Side-chain substitutions in an antibody Fv against a Methanobrevibacter UPF0147 family protein

The target was a UPF0147 family protein from Methanobrevibacter sp., possibly a single domain of it: MSSQIDEVCEILDYIADNNTVPRNIREAAGDSSNLLKDEEQDQSIKISTVLGKLDEISNDPNIPVHARTLIWEVLSKLESI

The starting binder was an antibody Fv: VH: QVQLQQSDAELVKPGASVKISCKASGYTFTSNFIHWVKQKPEQGLEWIGYIEMEDGDTKYNEKFKGKATLTADKSSSTAYMQLNSLTSEDSAVYFCKMLNEFYWGQGTTLTVSS VL: DIVMTQSQKFMSTSLGNRVSVTCKASQNIMIVLAWFQQKPGQSPKTLIYSASYRFSGVPDRFTGSGSGTDFTLTINNVQSEDLAEYFCQQSYSTSLTFGGGTKLEIK

A model of the two together, with the target as the first chain:
């Protein structure tokens, strides 16, 4: 897939494996990375699904700031696709 | 608004122990990491370790293993650092900080003097 | 351990000028870097997090840039209250490390 998708998945995988990030955020990042890697689904549908999920999480008042900014970076990259 | 309130300054004798507290308030998330940092005059900042408030998991800088013990009381949102076998090298300002929200406590000055 | 290096220990400038404080990481830390300001007798105060995001209440004249290993804090239109020491910190690892600090004087 495109190098932009690879970069996004790298950030998401970092979040998913980072134990300083709350478990619910780690799971969302991991699920999003797995969805973006799934070649059985249409790319525009995968991107819009991930954008919606991550946008919801980035606005959650319980999200810690260090995780929120990484998610913002992912959103910015995905929106440019 | 997030606040980290540390316990008052301590003056203690060599060989004693001290327990410094850090009470966190004003946040709504369920998991938080409280880090402890040492600062001596004219020296840099040294990371001591962290405690995860939810489950009590800890990690220590190898330099501080045996010196520092980190604990937490989840019900009061308070983290503690105990420093043992104090020497003059332990005289410093100790900060707690919240990694997740980038807030620092006000600092606790420890003076170890005979 | 990830070593954070601030090669300039001391910098001097004039009011209204632009100054840049640099910080180098010994390995790729993506954007997981923060900048702090510390005045004598005070606790550190967060200026920048995630390399480029300003913390609440921090004036627009403070900007952060960089990713990977090379990071810069830029102070535009330097004011007298900017007299302080500036530290970088990585939290890419759960074992935090700090730069050695850069003391800014204003003439």
């Amino acid at each position: 897939m495109s190098s932009q998708i690879d970069e996004v998945c790298e950030i998401l995988d970092y979040i998913a494996d980072n134990n300083t990030v709350p478990r619910n955020i780690r799971e969302a990042a991991g699920d999003s990375s797995n969805l973006l890697k799934d070649e059985e689904q249409d790319q525009s549908i995968k991107i819009s699904t991930v954008l919606g999920k991550l946008d919801e999480i980035s606005n959650d008042p319980n999200i810690p700031v260090h995780a929120r900014t990484l998610i913002w970076e992912v959103l910015s990259k995905l929106e440019s696709i | 608004q997030v606040q980290l309130q540390q316990s008052d300054a301590e003056l203690v004798k060599p060989g004693a122990s001290v327990k410094i507290s850090c009470k966190a308030s004003g946040y709504t998330f369920t998991s938080n990491f409280i880090h402890w940092v040492k600062q001596k005059p004219e020296q840099g900042l040294e990371w001591i370790g962290y405690i995860e408030m939810e489950d009590g998991d800890t990690k220590y800088n190898e330099k501080f293993k045996g010196k520092a013990t980190l604990t937490a009381d989840k019900s009061s949102s308070t983290a503690y650092m105990q420093l043992n076998s104090l020497t003059s090298e332990d005289s410093a300002v100790y900060f707690c900080k919240m990694l997740n929200e980038f807030y620092w406590g006000q600092g606790t000055t420890l003076t170890v003097s005979s | 351990d990830i070593v954070m290096t601030q090669s300039q220990k001391f910098m001097s400038t004039s009011l209204g000028n632009r100054v840049s404080v640099t910080c180098k990481a010994s390995q790729n830390i993506m954007i997981v870097l923060a900048w702090f300001q510390q005045k004598p007798g005070q606790s550190p105060k967060t200026l920048i997090y995630s390399a480029s995001y300003r913390f609440s209440g921090v004036p627009d004249r403070f900007t952060g840039s960089g990713s990977g290993t090379d990071f810069t804090l830029t102070i535009n239109n330097v004011q007298s209250e900017d007299l302080a020491e500036y530290f970088c910190q990585q939290s890419y690892s759960t074992s935090l490390t700090f730069g050695g600090g850069t003391k800014l004087e204003i003439k």

The site spanned two helical stretches of the target, one bearing E10, I11 and Y14 and the other V65, H66, T69, L70, W72 and E73, along with the loop residues N19, T20 and P64. At the start, VL covered the helices. VL M30, V32 and Y92 gathered around target Y14, while VL I31, Y49, S50 and Y53 lay along the second helix. VH F29, F33, N100 and F102 met target N62, T20, P64 and V65, respectively.

All structures and outcomes here were computed rather than measured, and real binding may differ. Each variant was made from the incumbent, the best design up to that point, and compared with it. Binder residues are marked VH or VL and numbered sequentially along each chain, not by an antibody numbering scheme.

1. Swapped into the starting design, VL V32L boosted predicted binding. Valine at this CDR-L1 position had rested against target Y14 alone. Leucine, one carbon longer, kept that contact and also reached L70, while the neighboring VL I31 gained a contact with target T69. The likely benefit was a better-filled hydrophobic space between the two helices, with one side chain now touching both. This variant became the incumbent.

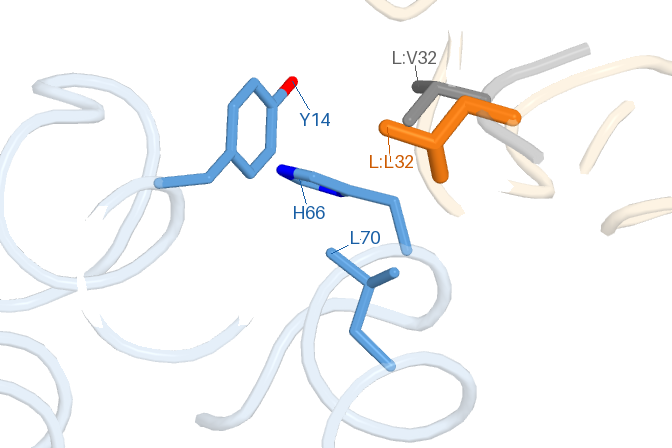
VL V32L near target Y14, H66 and L70, with the old side chain in gray, the new one in orange and target residues in blue. Only one of the repeated predictions is pictured each time, with dashes for its possible hydrogen bonds; the description keeps to bonds found in a majority of the models.

2. Modelled engagement of the target by the VL S50K variant waned sharply. The serine, in CDR-L2, had sat against target T69 and formed a hydrogen bond with it. With lysine, the Fv could not be placed reliably on the target, so there were no new contacts to read. A long, charged side chain probably did not fit where a small hydroxyl had approached the helix so closely. The incumbent kept its serine.

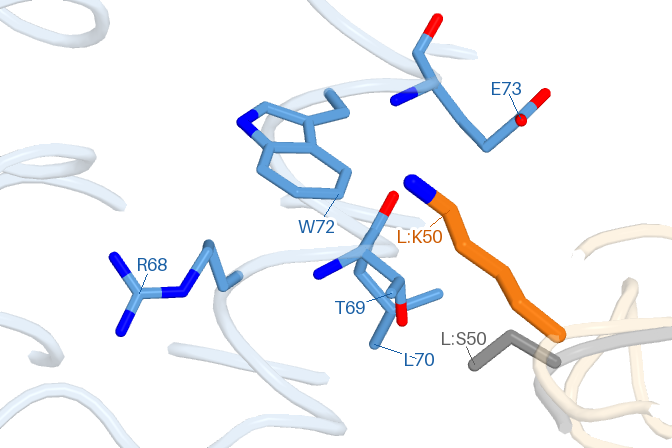
VL S50K, overlaid on the earlier design's pose, with target R68, T69, L70, W72 and E73.

3. Owing to VH F33L/L99S together with VL I31L, the predicted complex weakened greatly. VH F33 in CDR-H1 had leaned on target T20, VL I31 in CDR-L1 had touched T69, L70 and E73, and VH L99 in CDR-H3 had made no consistent contact. The variant had no dependable binding geometry. Removing an aromatic ring and moving the branch point of a well-placed aliphatic side chain could each have spoiled the fit, but the three substitutions could not be judged separately. None was kept.

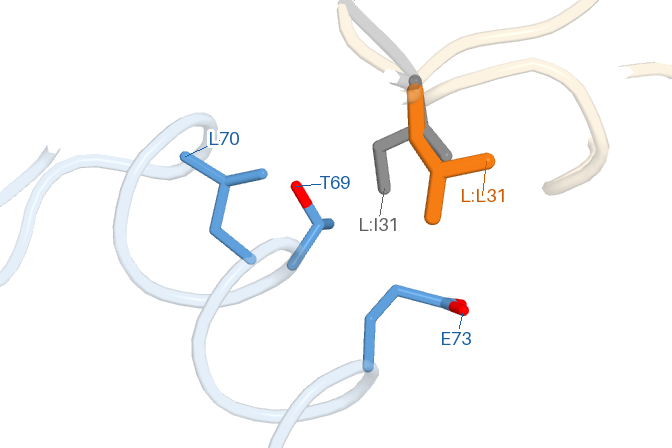
VL I31L, overlaid on the earlier design's pose, with target T69, L70 and E73.

4. With VH N100L, predicted affinity fell far below the incumbent's. The asparagine in CDR-H3 had lain against target P64, whereas leucine made no lasting contact with the target. One lost contact hardly explains so large a drop. Possibly this position, next to the point where a target loop enters a helix, needed a polar group that leucine could not supply. The substitution was discarded.

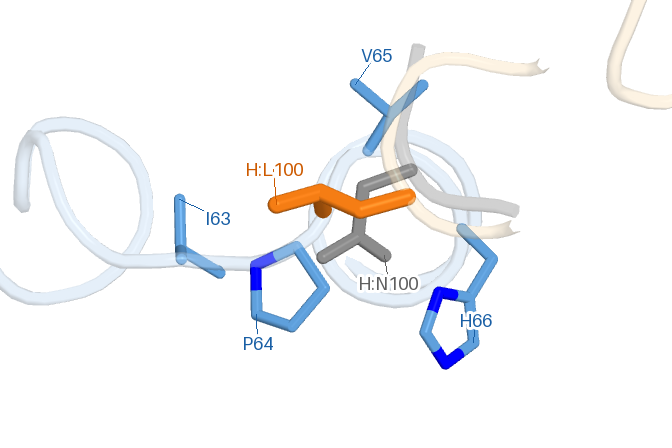
VH N100L beside target I63, P64, V65 and H66.

5. Introduced into the incumbent, VH F102M with VL L32F/Y49R severely impaired predicted binding. VH F102 in CDR-H3 had contacted target V65, the framework residue VL Y49 had covered V65 and T69, and VL L32 had bridged Y14 and L70. No trustworthy arrangement of the complex emerged afterward. The variant removed two aromatic rings from around V65, brought a positive charge to that patch and put a bulkier residue between the helices. Any of these might have been responsible, and the incumbent stood.

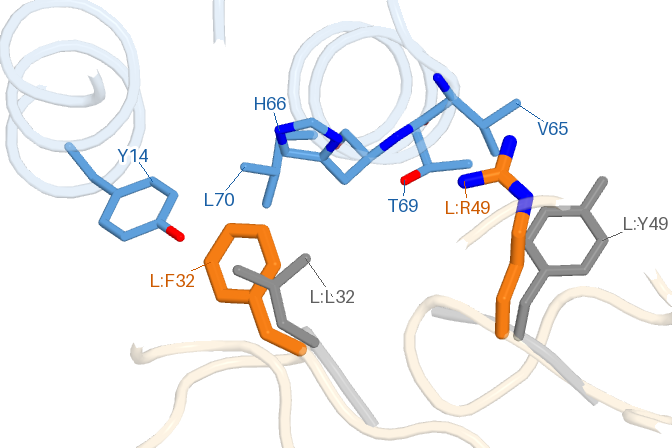
VL L32F/Y49R, overlaid on the earlier design's pose, with target Y14, V65, H66, T69 and L70.

6. Predicted engagement by the VL T94K variant dropped steeply. This CDR-L3 threonine had only grazed target T20, yet with lysine the position of the Fv on the target became uncertain. So light a contact does not account for the result. Lysine may have crowded the N19 and T20 loop or disturbed CDR-L3 itself, a reminder that a residue with little contact is not necessarily free to change. Threonine stayed.

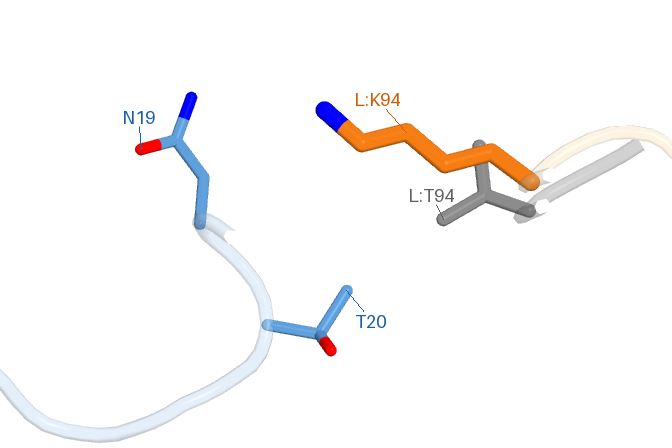
VL T94K, overlaid on the earlier design's pose, with target N19 and T20.

7. As a result of VL M30I, the modelled complex weakened. Methionine in CDR-L1 had stretched across target E10, I11 and Y14, and isoleucine held the last two but lost E10. Both residues are hydrophobic, so shape probably made the difference. A flexible, unbranched chain can follow a helix surface farther than a shorter one that branches near the backbone. Methionine was retained.

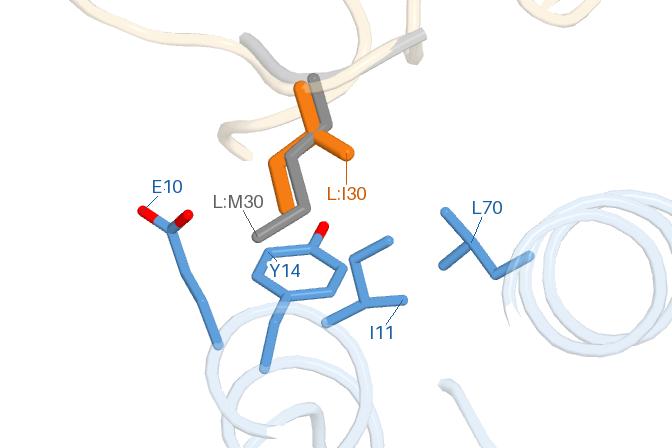
VL M30I against target E10, I11, Y14 and L70.

8. For VL L32A, predicted affinity was greatly diminished versus the incumbent. Leucine had joined target Y14 to L70, and with alanine no convincing bound structure was obtained. A methyl group presumably left the space between the helices empty. The single substitutions at this position now formed a series, with alanine poorest, valine intermediate and leucine best, as expected if filling that space mattered. Leucine remained.

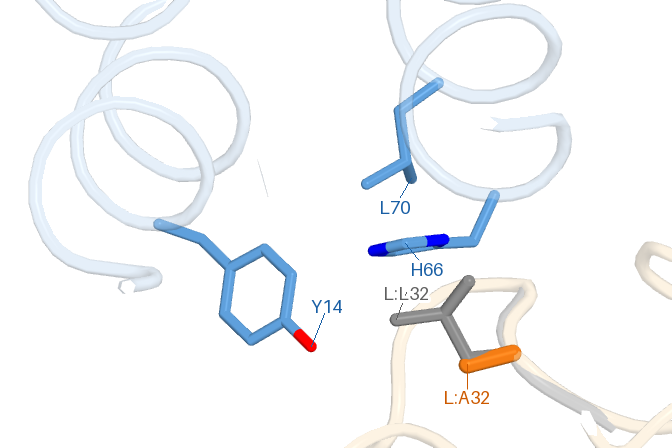
VL L32A, overlaid on the earlier design's pose, with target Y14, H66 and L70.

9. Placed in the incumbent, VH L99H strengthened predicted binding. Leucine at this CDR-H3 position had not engaged the target consistently, but histidine settled against T20, and VH F33 picked up a contact with N19. A flat ring with polar nitrogens plausibly suited this polar loop better than an aliphatic side chain, although no hydrogen bond appeared. The variant became the incumbent, carrying VL V32L and VH L99H.

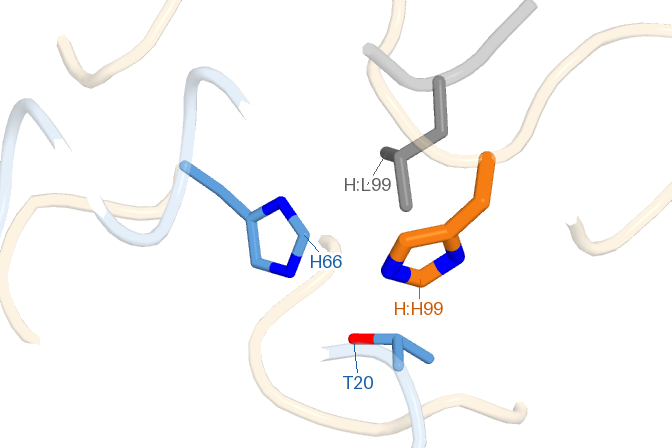
VH L99H near target T20 and H66.

10. Modelled engagement by the VH N100D variant persisted essentially unchanged. In this incumbent the asparagine no longer held a regular target contact, and aspartate merely brushed P64. The two are nearly identical in shape, and the added charge found no partner, which may explain the indifference. The substitution was not adopted from this variant.

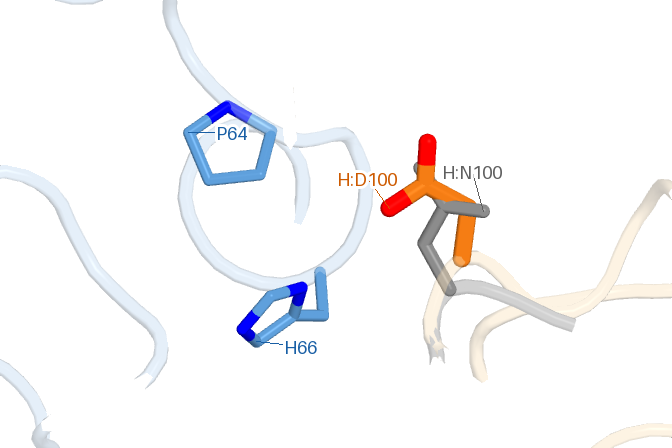
VH N100D near target P64 and H66.

11. Owing to VH N100D/E101P/F102E, the predicted complex strengthened. VH N100 and E101 had lacked consistent contacts, and VH F102 had rested on target V65. Now VH D100 lay against P64, V65 and H66 and formed hydrogen bonds to the backbone of the last two. VH P101 lightly touched V65, while VH E102 contacted H66 and formed a hydrogen bond with it.

The first turn of a helix exposes backbone NH groups, which make good partners for a carboxylate, and VH D100 appeared to cap the target helix in this way. Because N100D alone had made little difference, the gain evidently needed one or both of the other substitutions. Proline may have stiffened CDR-H3 in a suitable shape, but its role and glutamate's were not separated. All three passed into the new incumbent.

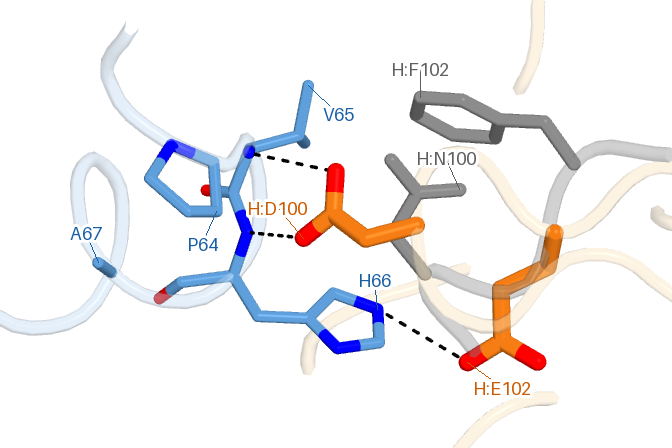
VH N100D/F102E with target P64, V65, H66 and A67.

12. With VH H99N, predicted affinity was lower than the incumbent's. Asparagine lost the contact that histidine had made with target T20, and the adjacent VH D100 lost both its contact with H66 and its hydrogen bond to that residue's backbone. Neither leucine nor asparagine had held T20, which suggests that the ring mattered more than polarity alone. Histidine may also have helped position its neighbor, and it was kept.

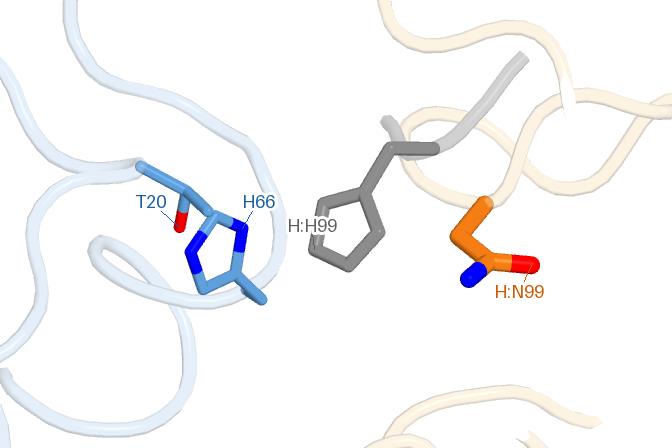
VH H99N near target T20 and H66.

13. Swapped into the incumbent, VH D100N impaired predicted binding. Asparagine still touched target P64, V65 and H66, kept the hydrogen bond to the H66 backbone and added one to the H66 side chain, but it lost the bond to the V65 backbone. Aspartate offers two acceptor oxygens and a negative charge, so it probably capped the helix better than a neutral amide. An exchange that had been immaterial in variant 10 thus mattered in the altered loop. Aspartate stayed.

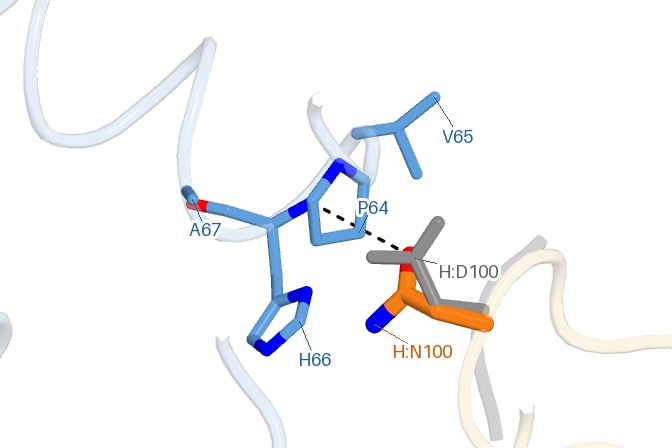
VH D100N with target P64, V65, H66 and A67.

14. Predicted engagement by the VL S91N variant remained about the same. The CDR-L3 serine had made only glancing contact with target Y14 and H66, and asparagine replaced this with a hydrogen bond to H66. A new hydrogen bond need not bring a net gain, since the groups involved must give up bonds to water, and that may have been the case here. The incumbent was unchanged.

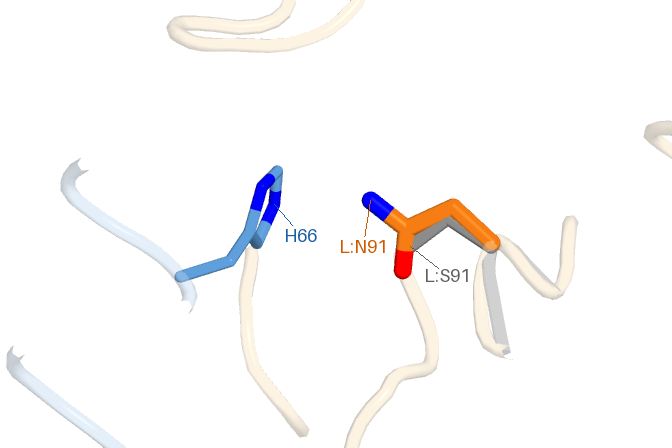
VL S91N beside target H66.

15. Because of VL I31Y, the modelled complex weakened. Isoleucine had fitted against target T69 and L70, whereas tyrosine kept L70, gave up T69 and extended to E73. The larger ring seemed to trade a close fit on the helix for contact with a charged residue farther along, apparently a poor exchange. Isoleucine was retained.

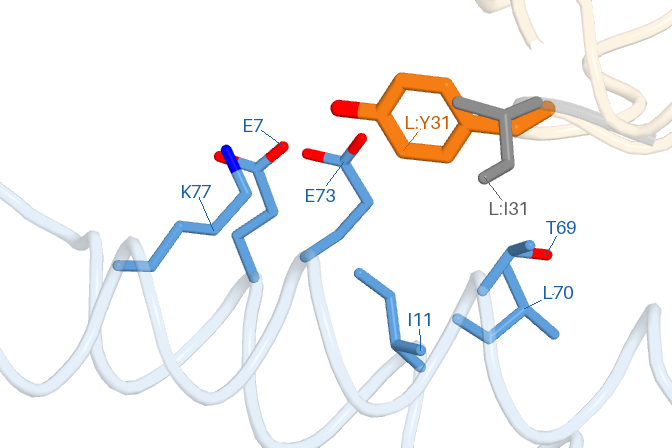
VL I31Y among target E7, I11, T69, L70, E73 and K77.

The best design overall was variant 11, which combined VL V32L with VH L99H/N100D/E101P/F102E. It was predicted to bind far better than the starting design, and its interface was modelled with confidence.

Its sequences were: VH: QVQLQQSDAELVKPGASVKISCKASGYTFTSNFIHWVKQKPEQGLEWIGYIEMEDGDTKYNEKFKGKATLTADKSSSTAYMQLNSLTSEDSAVYFCKMHDPEYWGQGTTLTVSS VL: DIVMTQSQKFMSTSLGNRVSVTCKASQNIMILLAWFQQKPGQSPKTLIYSASYRFSGVPDRFTGSGSGTDFTLTINNVQSEDLAEYFCQQSYSTSLTFGGGTKLEIK

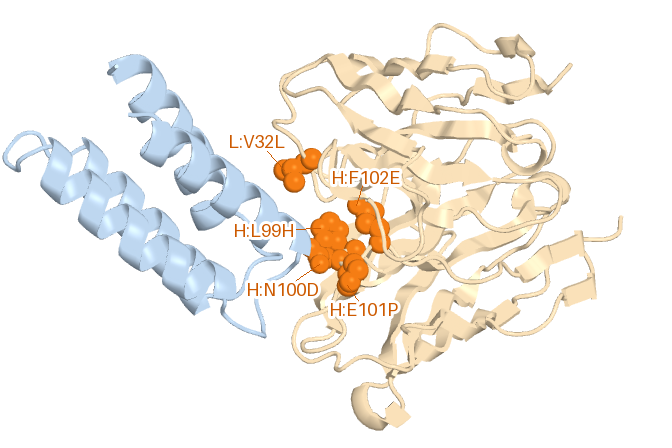
The whole final complex, with the target in pale blue, the binder in pale orange and side chains that differ from the start as orange spheres.

For this target, the predictions favored a close hydrophobic fit across the two helices, supplied by CDR-L1. That meant a long, flexible methionine at VL 30 along target E10, I11, Y14 and L70, a compact isoleucine at VL 31 against T69 and L70, and leucine at VL 32 against Y14, H66 and L70. A small hydroxyl at VL 50 formed a hydrogen bond with T69. Tyrosines at VL 49, 53 and 92 completed the coverage of V65, T69, W72 and Y14, although none was tested alone.

On the VH side, the predictions favored histidine at VH 99 against target T20, with VH F33 also on that loop. They also favored aspartate at VH 100 facing the backbone of V65 and H66, when accompanied by proline at VH 101 and a glutamate at VH 102 that bonded to H66. The models argued most strongly against lysine at VL 50 or 94, alanine at VL 32 and leucine at VH 100, and less strongly against isoleucine at VL 30, tyrosine at VL 31 and asparagine at VH 99 or, in the altered loop, VH 100.